Researcher: The target is a bacterial dATP/dGTP diphosphohydrolase N-terminal domain-containing protein.

Target sequence: MNGTELIQKERKRQIESEGWSAKHDSKHTDASLALAAVCYAAPGRLFVRKDYANGPAFEDPWPESWEERHDKREFDGNVLIPNEKLPKKQRIRNLVKAGALIAAEIDRLSHKE

Starting binder sequence: METFEEAYERAVSRASKRLRKAGAKRLINLLDVIVANWDSAKSEEEAIAAVDRVAERKGKYAEILRQFARDYAAVKRRFGQ

The predicted pose of the binder on its target:
């Protein structure tokens, strides 16, 4: 099974098993699907810089509005394991999740799911 | 003799227990965000401010995170870091 087939299978699983249709995904505010995809795709630990009135801060890019069960990133204690340091099978699994999340964002924007 | 890593893990354990008791789950795994903000600052005053900007958005968990930052700072001072 090649990469595009793996991504398609994962997108189908998300819709059927977790109810992540385009209609459901319309509840996600700006960029949350894309941000989660970035978290799974990036080789290393990412922070986003947020500019507040009283100064900047660095925050985890993972969507705060999502239920915790959806965050399947691997941790060693309180430290996120960089994706590039994961076993190859898990690294590929995360890339497949990222592709499926990108597909979900495309569907949300186009309303075609 | 206790190492930096052992002292750090005790600080993490204390914060994790408090967060779990307060109902938090995800924040336990993301204490590295607090460390990242502390370590990115040019001074302790700036580190306190950076942590506070993150922590104040965490509602009832804010003081637990601020205390974790203070404990982390104490570990760093203890080990000359």
């Amino acid at each position: 099974m090649n990469g595009t087939e793996l991504i398609q299978k994962e997108r189908k699983r998300q819709i059927e098993s977790e109810g992540w249709s385009a209609k459901h995904d319309s509840k996600h505010t700006d960029a949350s699907l894309a941000l989660a995809a970035v978290c799974y795709a990036a080789p290393g630990r990412l922070f986003v810089r947020k500019d507040y009135a009283n100064g900047p801060a660095f925050e985890d890019p993972w969507p705060e509005s999502w239920e915790e069960r959806h965050d399947k990133r691997e941790f060693d204690g309180n430290v996120l394991i960089p994706n590039e340091k994961l076993p190859k099978k898990q690294r590929i699994r995360n890339l497949v999740k990222a592709g499926a999340l990108i597909a979900a964002e495309i569907d949300r924007l186009s309303h075609k799911e | 003799m206790e190492t930096f890593e052992e002292a750090y893990e005790r600080a993490v354990s204390r914060a994790s227990k408090r967060l779990r008791k307060a109902g938090a789950k995800r924040l336990i795994n993301l204490l590295d965000v607090i460390v990242a903000n502390w370590d990115s600052a040019k001074s302790e005053e700036e580190a306190i401010a950076a942590v506070d900007r993150v922590a104040e958005r965490k509602g009832k968990y804010a003081e637990i995170l601020r205390q974790f930052a203070r404990d982390y700072a104490a570990v760093k001072r203890r080990f000359g870091q």

Modeller: Every structure and outcome here is a model's prediction, plausible but untested by experiment.

Researcher: Binder A55, in helix 3, has no steady target contact. What does A55S do to affinity?

Modeller: It sharply reduces predicted affinity, so the starting design remains the reference. Serine makes no steady contact either. Its weaker preference for helices may unsettle the binder.

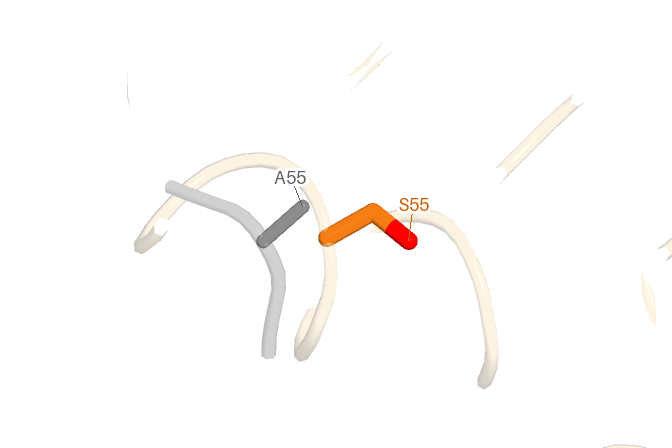
A55S, with no target residue close enough to draw; close-ups show old side chains gray, new ones orange and target residues blue. Here and below, any dashes link polar atoms that lie close in one sampled model; the text follows the consensus of the predictions, so the two can differ.

Researcher: Binder A50, in the same helix, also lacks a steady contact. Would the A50G variant bind less well than the reference?

Modeller: Yes, less well in the prediction. Glycine gains no contact, and its flexibility probably loosens a helix that presents other residues to the target.

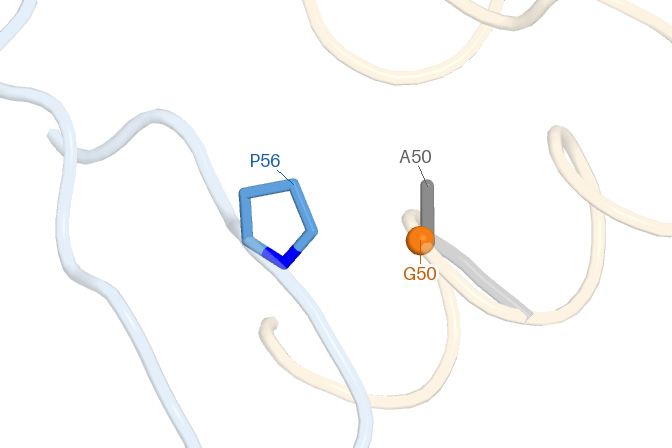
A50G beside target P56.

Researcher: Binder V12 in helix 1 rests on target N78, loop residue N29 on target F75, and E56 in helix 3 grazes target N54. What is the net effect of V12Y, N29S and E56D?

Modeller: A large predicted loss in binding. The variant has no reliable pose, so I cannot describe new contacts or single out a swap.

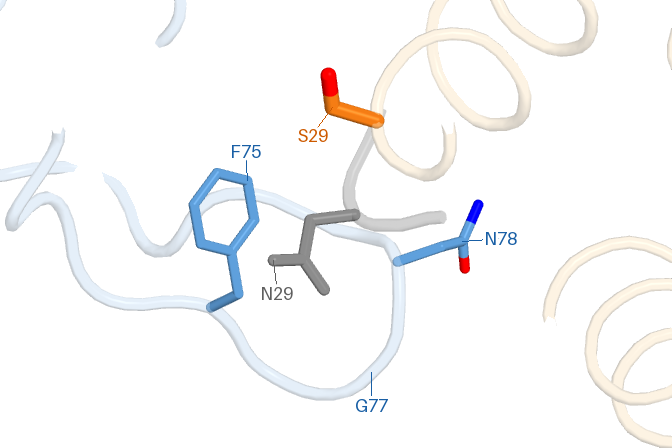
N29S near target F75, G77 and N78, with the variant laid onto the reference pose.

Researcher: In the binder's loop, I28 just brushes target N78, beside N29 on target F75. How do I28Y and N29I alter recognition?

Modeller: Predicted recognition improves, and this becomes the reference. Y28 lies against target F75 and N78 and hydrogen-bonds to the latter, while I29 meets target D60 and F75. Covering the F75 ring with greasier side chains plausibly helps, though the swaps cannot be separated.

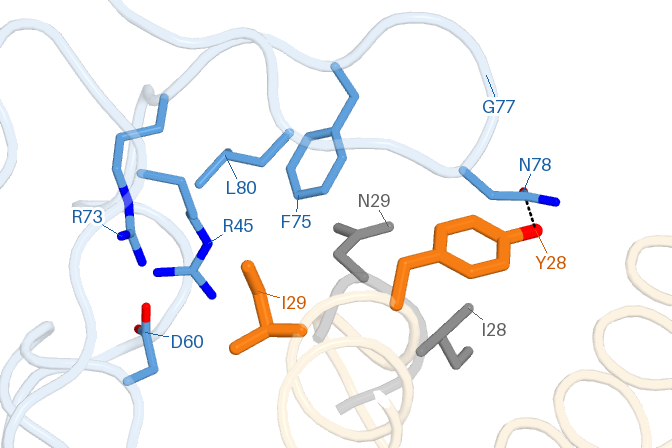
I28Y and N29I among target D60, F75, N78 and their neighbours.

Researcher: In this reference, binder loop residue L30 has no steady contact. What is the expected effect of L30R?

Modeller: It is expected to enhance binding, and it is carried forward. Arginine forms a salt bridge with target D60 and lies against target F75 and L80. A long chain with a polar tip seems to suit this mixed patch, despite the like charge of target R73 nearby. The pose also shifts: binder V12 moves onto target V79, and binder S16 hydrogen-bonds to target N78.

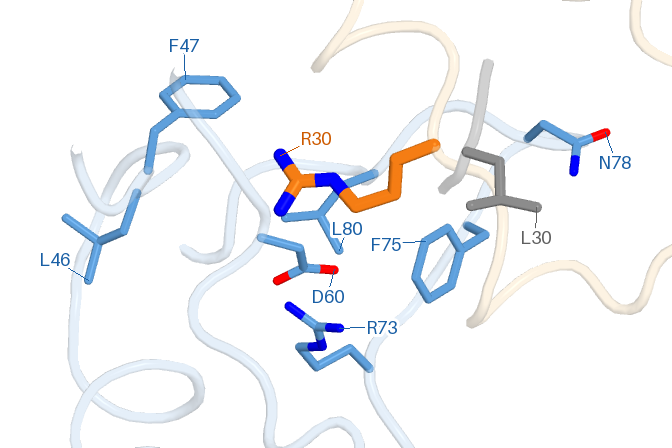
L30R with target D60, R73, F75, L80 and nearby residues.

Researcher: Binder loop residues R26 and Y28 now lean on target F75 and graze target E68, respectively. R57 in helix 3 touches and hydrogen-bonds to target Y52. Suppose R26K, Y28R and R57P were introduced?

Modeller: Predicted binding changes little, and the reference stands. R28 forms a salt bridge with target D71, but K26 only skims target E68 and P57 loses hold of target Y52. Gains and losses may cancel.

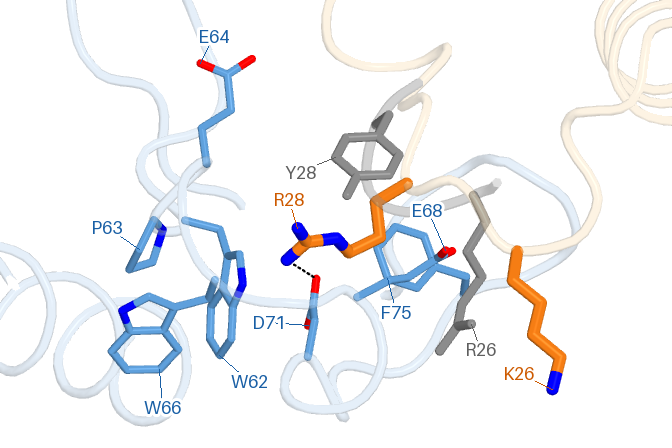
Y28R and R26K near target E68, D71 and F75.

Researcher: Binder R30 bridges to target D60, and R57 holds target Y52. R53 in helix 3 lies along target N54, G55 and P56, hydrogen-bonding to the backbone. What do R30Y, R53W and R57I do to affinity?

Modeller: They greatly reduce predicted affinity. The pose shifts, Y30 has no steady contact, and W53 and I57 both settle on target Y52. Losing the salt bridge and hydrogen bonds together probably costs more than this packing returns.

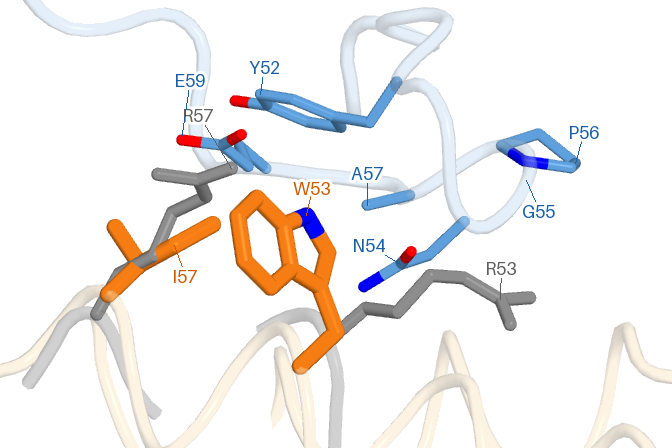
R53W and R57I beside target Y52, N54, G55 and P56.

Researcher: Binder S16 in helix 1 hydrogen-bonds to target N78, and N37 in helix 2 to the backbone of target F58. Would the variant with S16Y and N37I bind less well?

Modeller: Yes, far less well by prediction, with no dependable pose. Tyrosine may be too large for the serine's place, and isoleucine's side chain cannot hydrogen-bond. Either could be responsible.

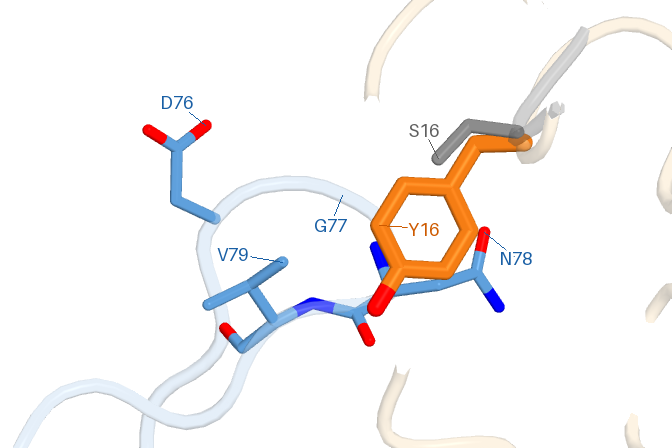
S16Y near target D76, G77, N78 and V79, with the variant laid onto the reference pose.

Researcher: Binder A36 in helix 2 sits on target F47, A50 has no steady partner, and R53 grips the target backbone. What is the net effect of A36G, A50V and R53Q?

Modeller: A large loss in computed binding. V50 reaches target A57, but G36 leaves target F47, and Q53 touches target Y52 and N54 without the backbone hydrogen bonds. Glycine and valine also favor helices less than alanine, so several causes are possible.

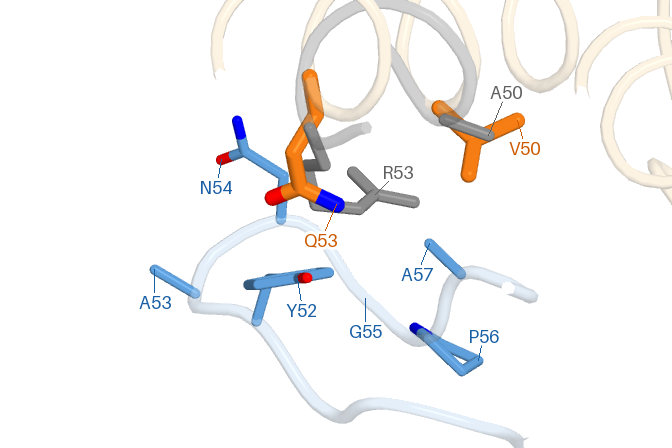
R53Q and A50V along target Y52 to A57.

Researcher: Binder V12 touches target V79. In helix 2, L31 rests on target N78, their backbones hydrogen-bonded, and V33 on target F47. How do V12M, L31T and V33H alter recognition?

Modeller: Modelled recognition worsens greatly. M12 keeps its contact, and H33 adds a hydrogen bond to the backbone of target D60. But T31 lets go of target N78, as does the backbone of binder I29. That loss may outweigh the additions, though no swap is isolated.

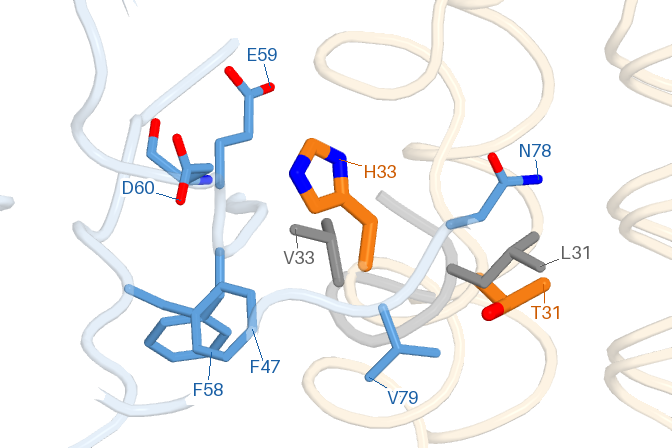
V33H and L31T with target F47, D60, N78 and their neighbours.

Researcher: Binder S40 in helix 2 touches target F58, and V54 in helix 3 grazes target A57 and F58. What should I expect from S40Q and V54Q?

Modeller: They are expected to diminish binding. Q40 still touches target F58, and Q54 only skims the same strand. The longer polar chains may be costly to accommodate without new hydrogen bonds.

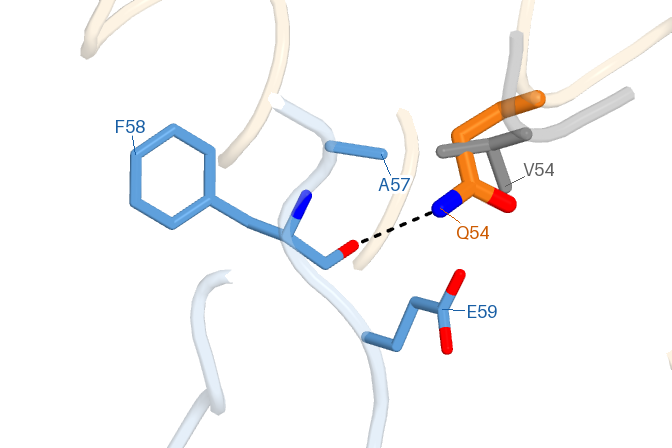
V54Q beside target A57, F58 and E59.

Researcher: Binder R70, in helix 4, has no steady target contact. Suppose R70E were introduced?

Modeller: Little change in predicted binding, so the reference stays. Glutamate also remains off the interface, which probably explains why reversing the charge is tolerated.

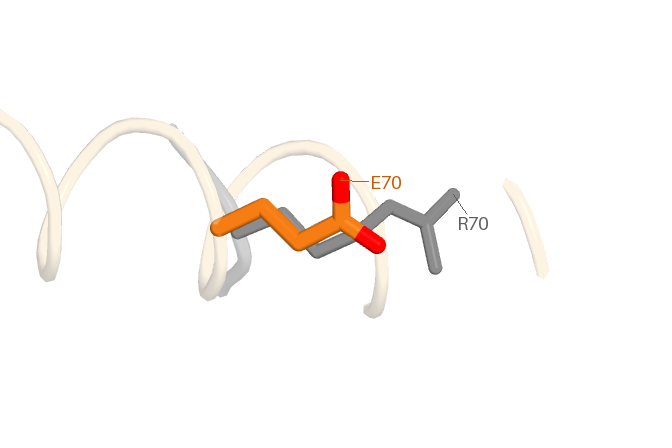
R70E, with no target residue close enough to draw.

Researcher: Binder L19, in helix 1, lightly touches target N78. What does L19R do to affinity?

Modeller: It reduces predicted affinity. Arginine touches target N78 just as lightly. Contacts rearrange elsewhere, with binder R30 leaving target L80, for example, but they offer no clear explanation.

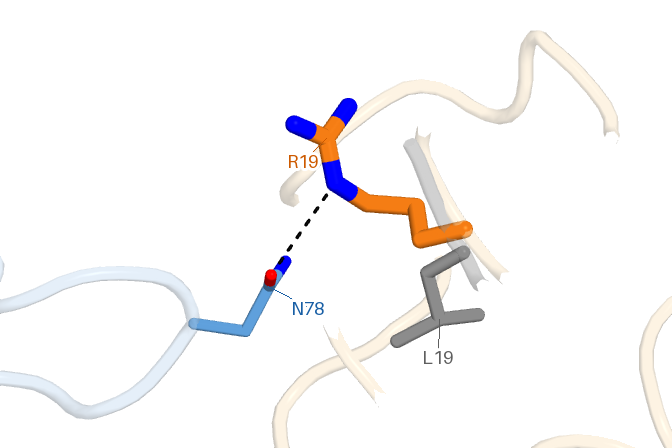
L19R beside target N78.

Researcher: Binder E9 in helix 1 has no steady contact, loop residue L27 lies on target E68 and D71, and A36 on target F47. Would the variant with E9R, L27G and A36Y bind less well?

Modeller: No, it is predicted to bind better and becomes the reference. R9 forms a salt bridge with target D76, and Y36 spans target F47 and F58. G27 only grazes target D60, D71 and F75. Removing a greasy side chain from between acidic residues may help, as may the new contacts, but the credit cannot be divided.

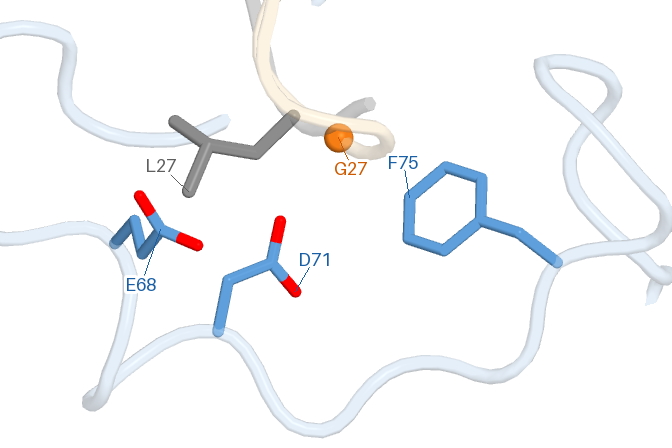
L27G near target E68, D71 and F75.

Researcher: Binder L31 still rests on target N78, backbone bonded to backbone. What is the net effect of L31K?

Modeller: A large predicted loss. Lysine keeps those contacts and even adds hydrogen bonds to target N78 and the backbone of target G77. However, binder L19 and I29 lose their contacts with that asparagine. Leucine may be what keeps this part of the binder fitted around it.

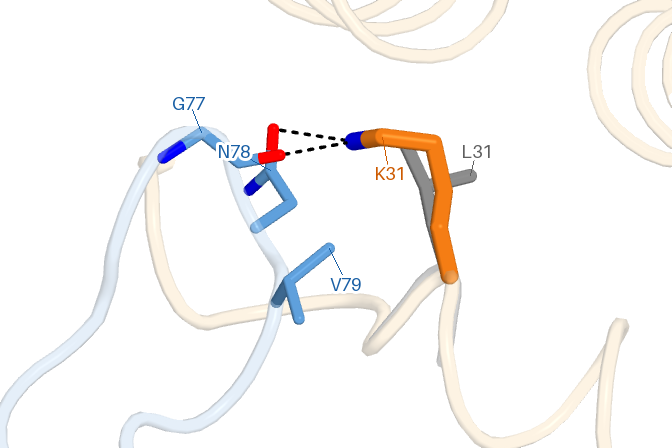
L31K with target G77, N78 and V79.

Researcher: Binder R26 leans on target F75, and its backbone now hydrogen-bonds to target N78. How does R26K alone alter recognition?

Modeller: Predicted recognition is essentially unchanged, and arginine stays. Lysine preserves both interactions and also touches target G77. Either long side chain apparently serves.

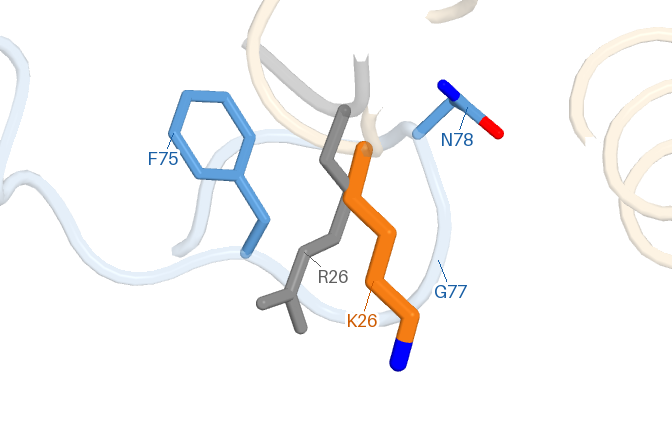
R26K with target F75, G77 and N78.

Researcher: Binder Y36 spans target F47 and F58. What is the expected effect of Y36V?

Modeller: It is expected to have little effect, and tyrosine stays. Valine touches only target F47, suggesting that the ring's reach to target F58 is dispensable.

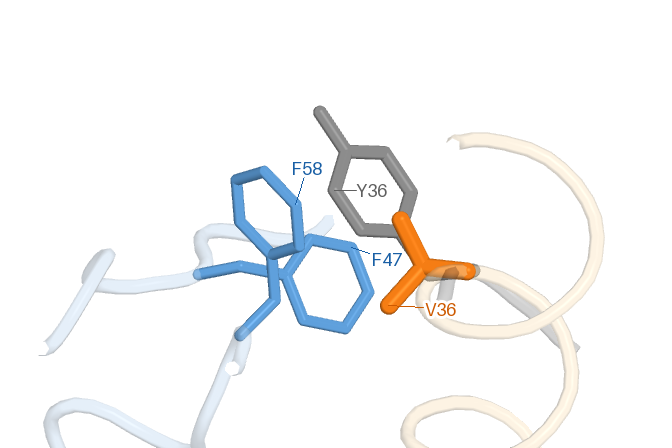
Y36V beside target F47 and F58.

Researcher: Binder R9 and R30 form salt bridges with target D76 and D60, respectively. Suppose R9K and R30Q were introduced?

Modeller: Predicted binding barely moves, so the reference holds. K9 has no steady contact, while Q30 hydrogen-bonds to target R45 and D60 and still lies on target F75. Neither salt bridge seems essential when position 30 keeps a polar hold on this patch.

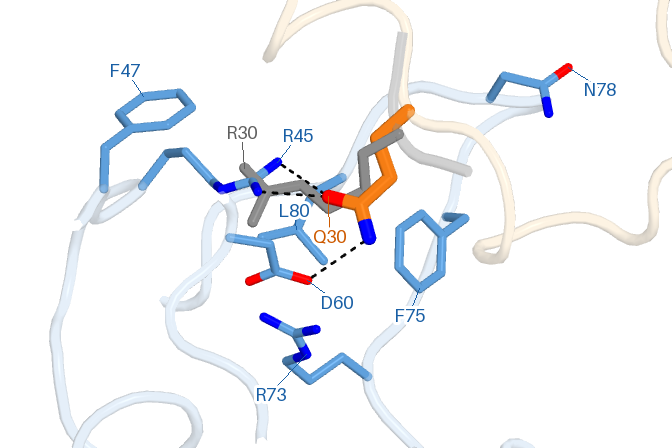
R30Q among target R45, D60, F75 and their neighbours.

Researcher: Binder G27 grazes target D60, D71 and F75, R30 bridges to target D60, and L31 holds target N78. What do G27A, R30Y and L31F do to affinity?

Modeller: They reduce predicted affinity. A27 and Y30 make no steady contact. F31 touches target N78 but loses the backbone hydrogen bond, as does binder R26. The bulky rings may keep the loop from seating, though the swaps are not separated.

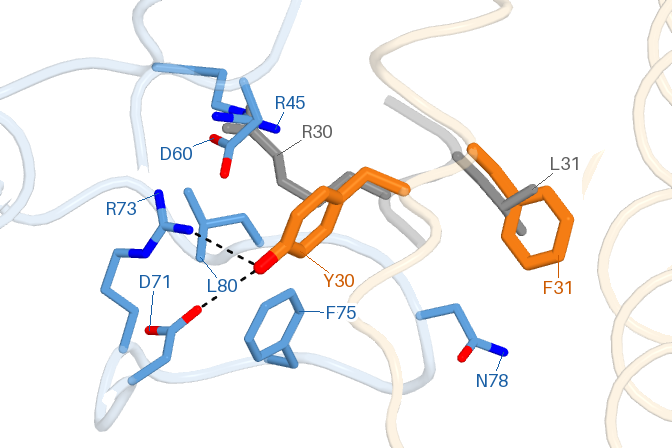
R30Y and L31F near target D60, F75, N78 and L80.

Researcher: Which design is best overall?

Modeller: The one carrying E9R, L27G, I28Y, N29I, L30R and A36Y. It has a confident modelled interface and is predicted to bind far better than the starting design.

Final binder sequence: METFEEAYRRAVSRASKRLRKAGAKRGYIRLDVIVYNWDSAKSEEEAIAAVDRVAERKGKYAEILRQFARDYAAVKRRFGQ

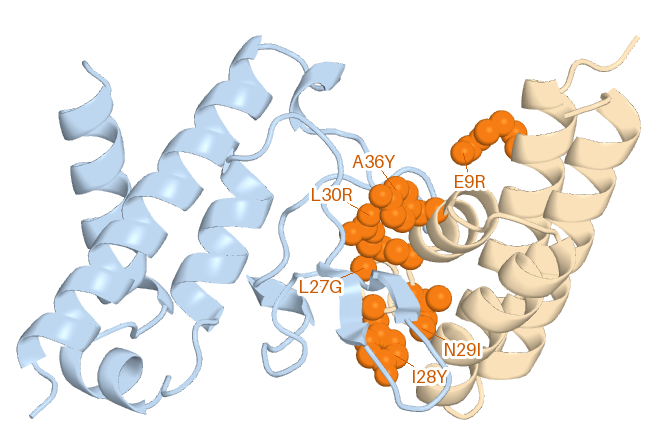
The final complex, with the target pale blue, the binder pale orange and side chains that differ from the start as orange spheres.

Researcher: What does this target want from a binder?

Modeller: The predictions favor a close fit around target N78, using backbone hydrogen bonds from binder positions 26, 29 and 31, with S16 and L19 alongside. Leucine is preferred at 31, where every replacement came in a weaker variant. Position 30 wants a long polar side chain, arginine or probably glutamine, reaching target D60 across F75. Arginine or lysine suits position 26.

In binder helix 2, the favored designs cover target F47 with V33 and either tyrosine or valine at 36, bond N37 to the backbone of target F58, and pair D32 with target R45, though D32 was never varied. In helix 3 they keep R53 against the backbone of target N54 to P56. The salt bridge from binder R9 looks optional.

The predictions argue against lysine at binder position 31, arginine at 19 and, less certainly, tyrosine at 30. They also favor keeping alanine at 50 and 55, where swaps can weaken modelled binding without any steady contact with the target.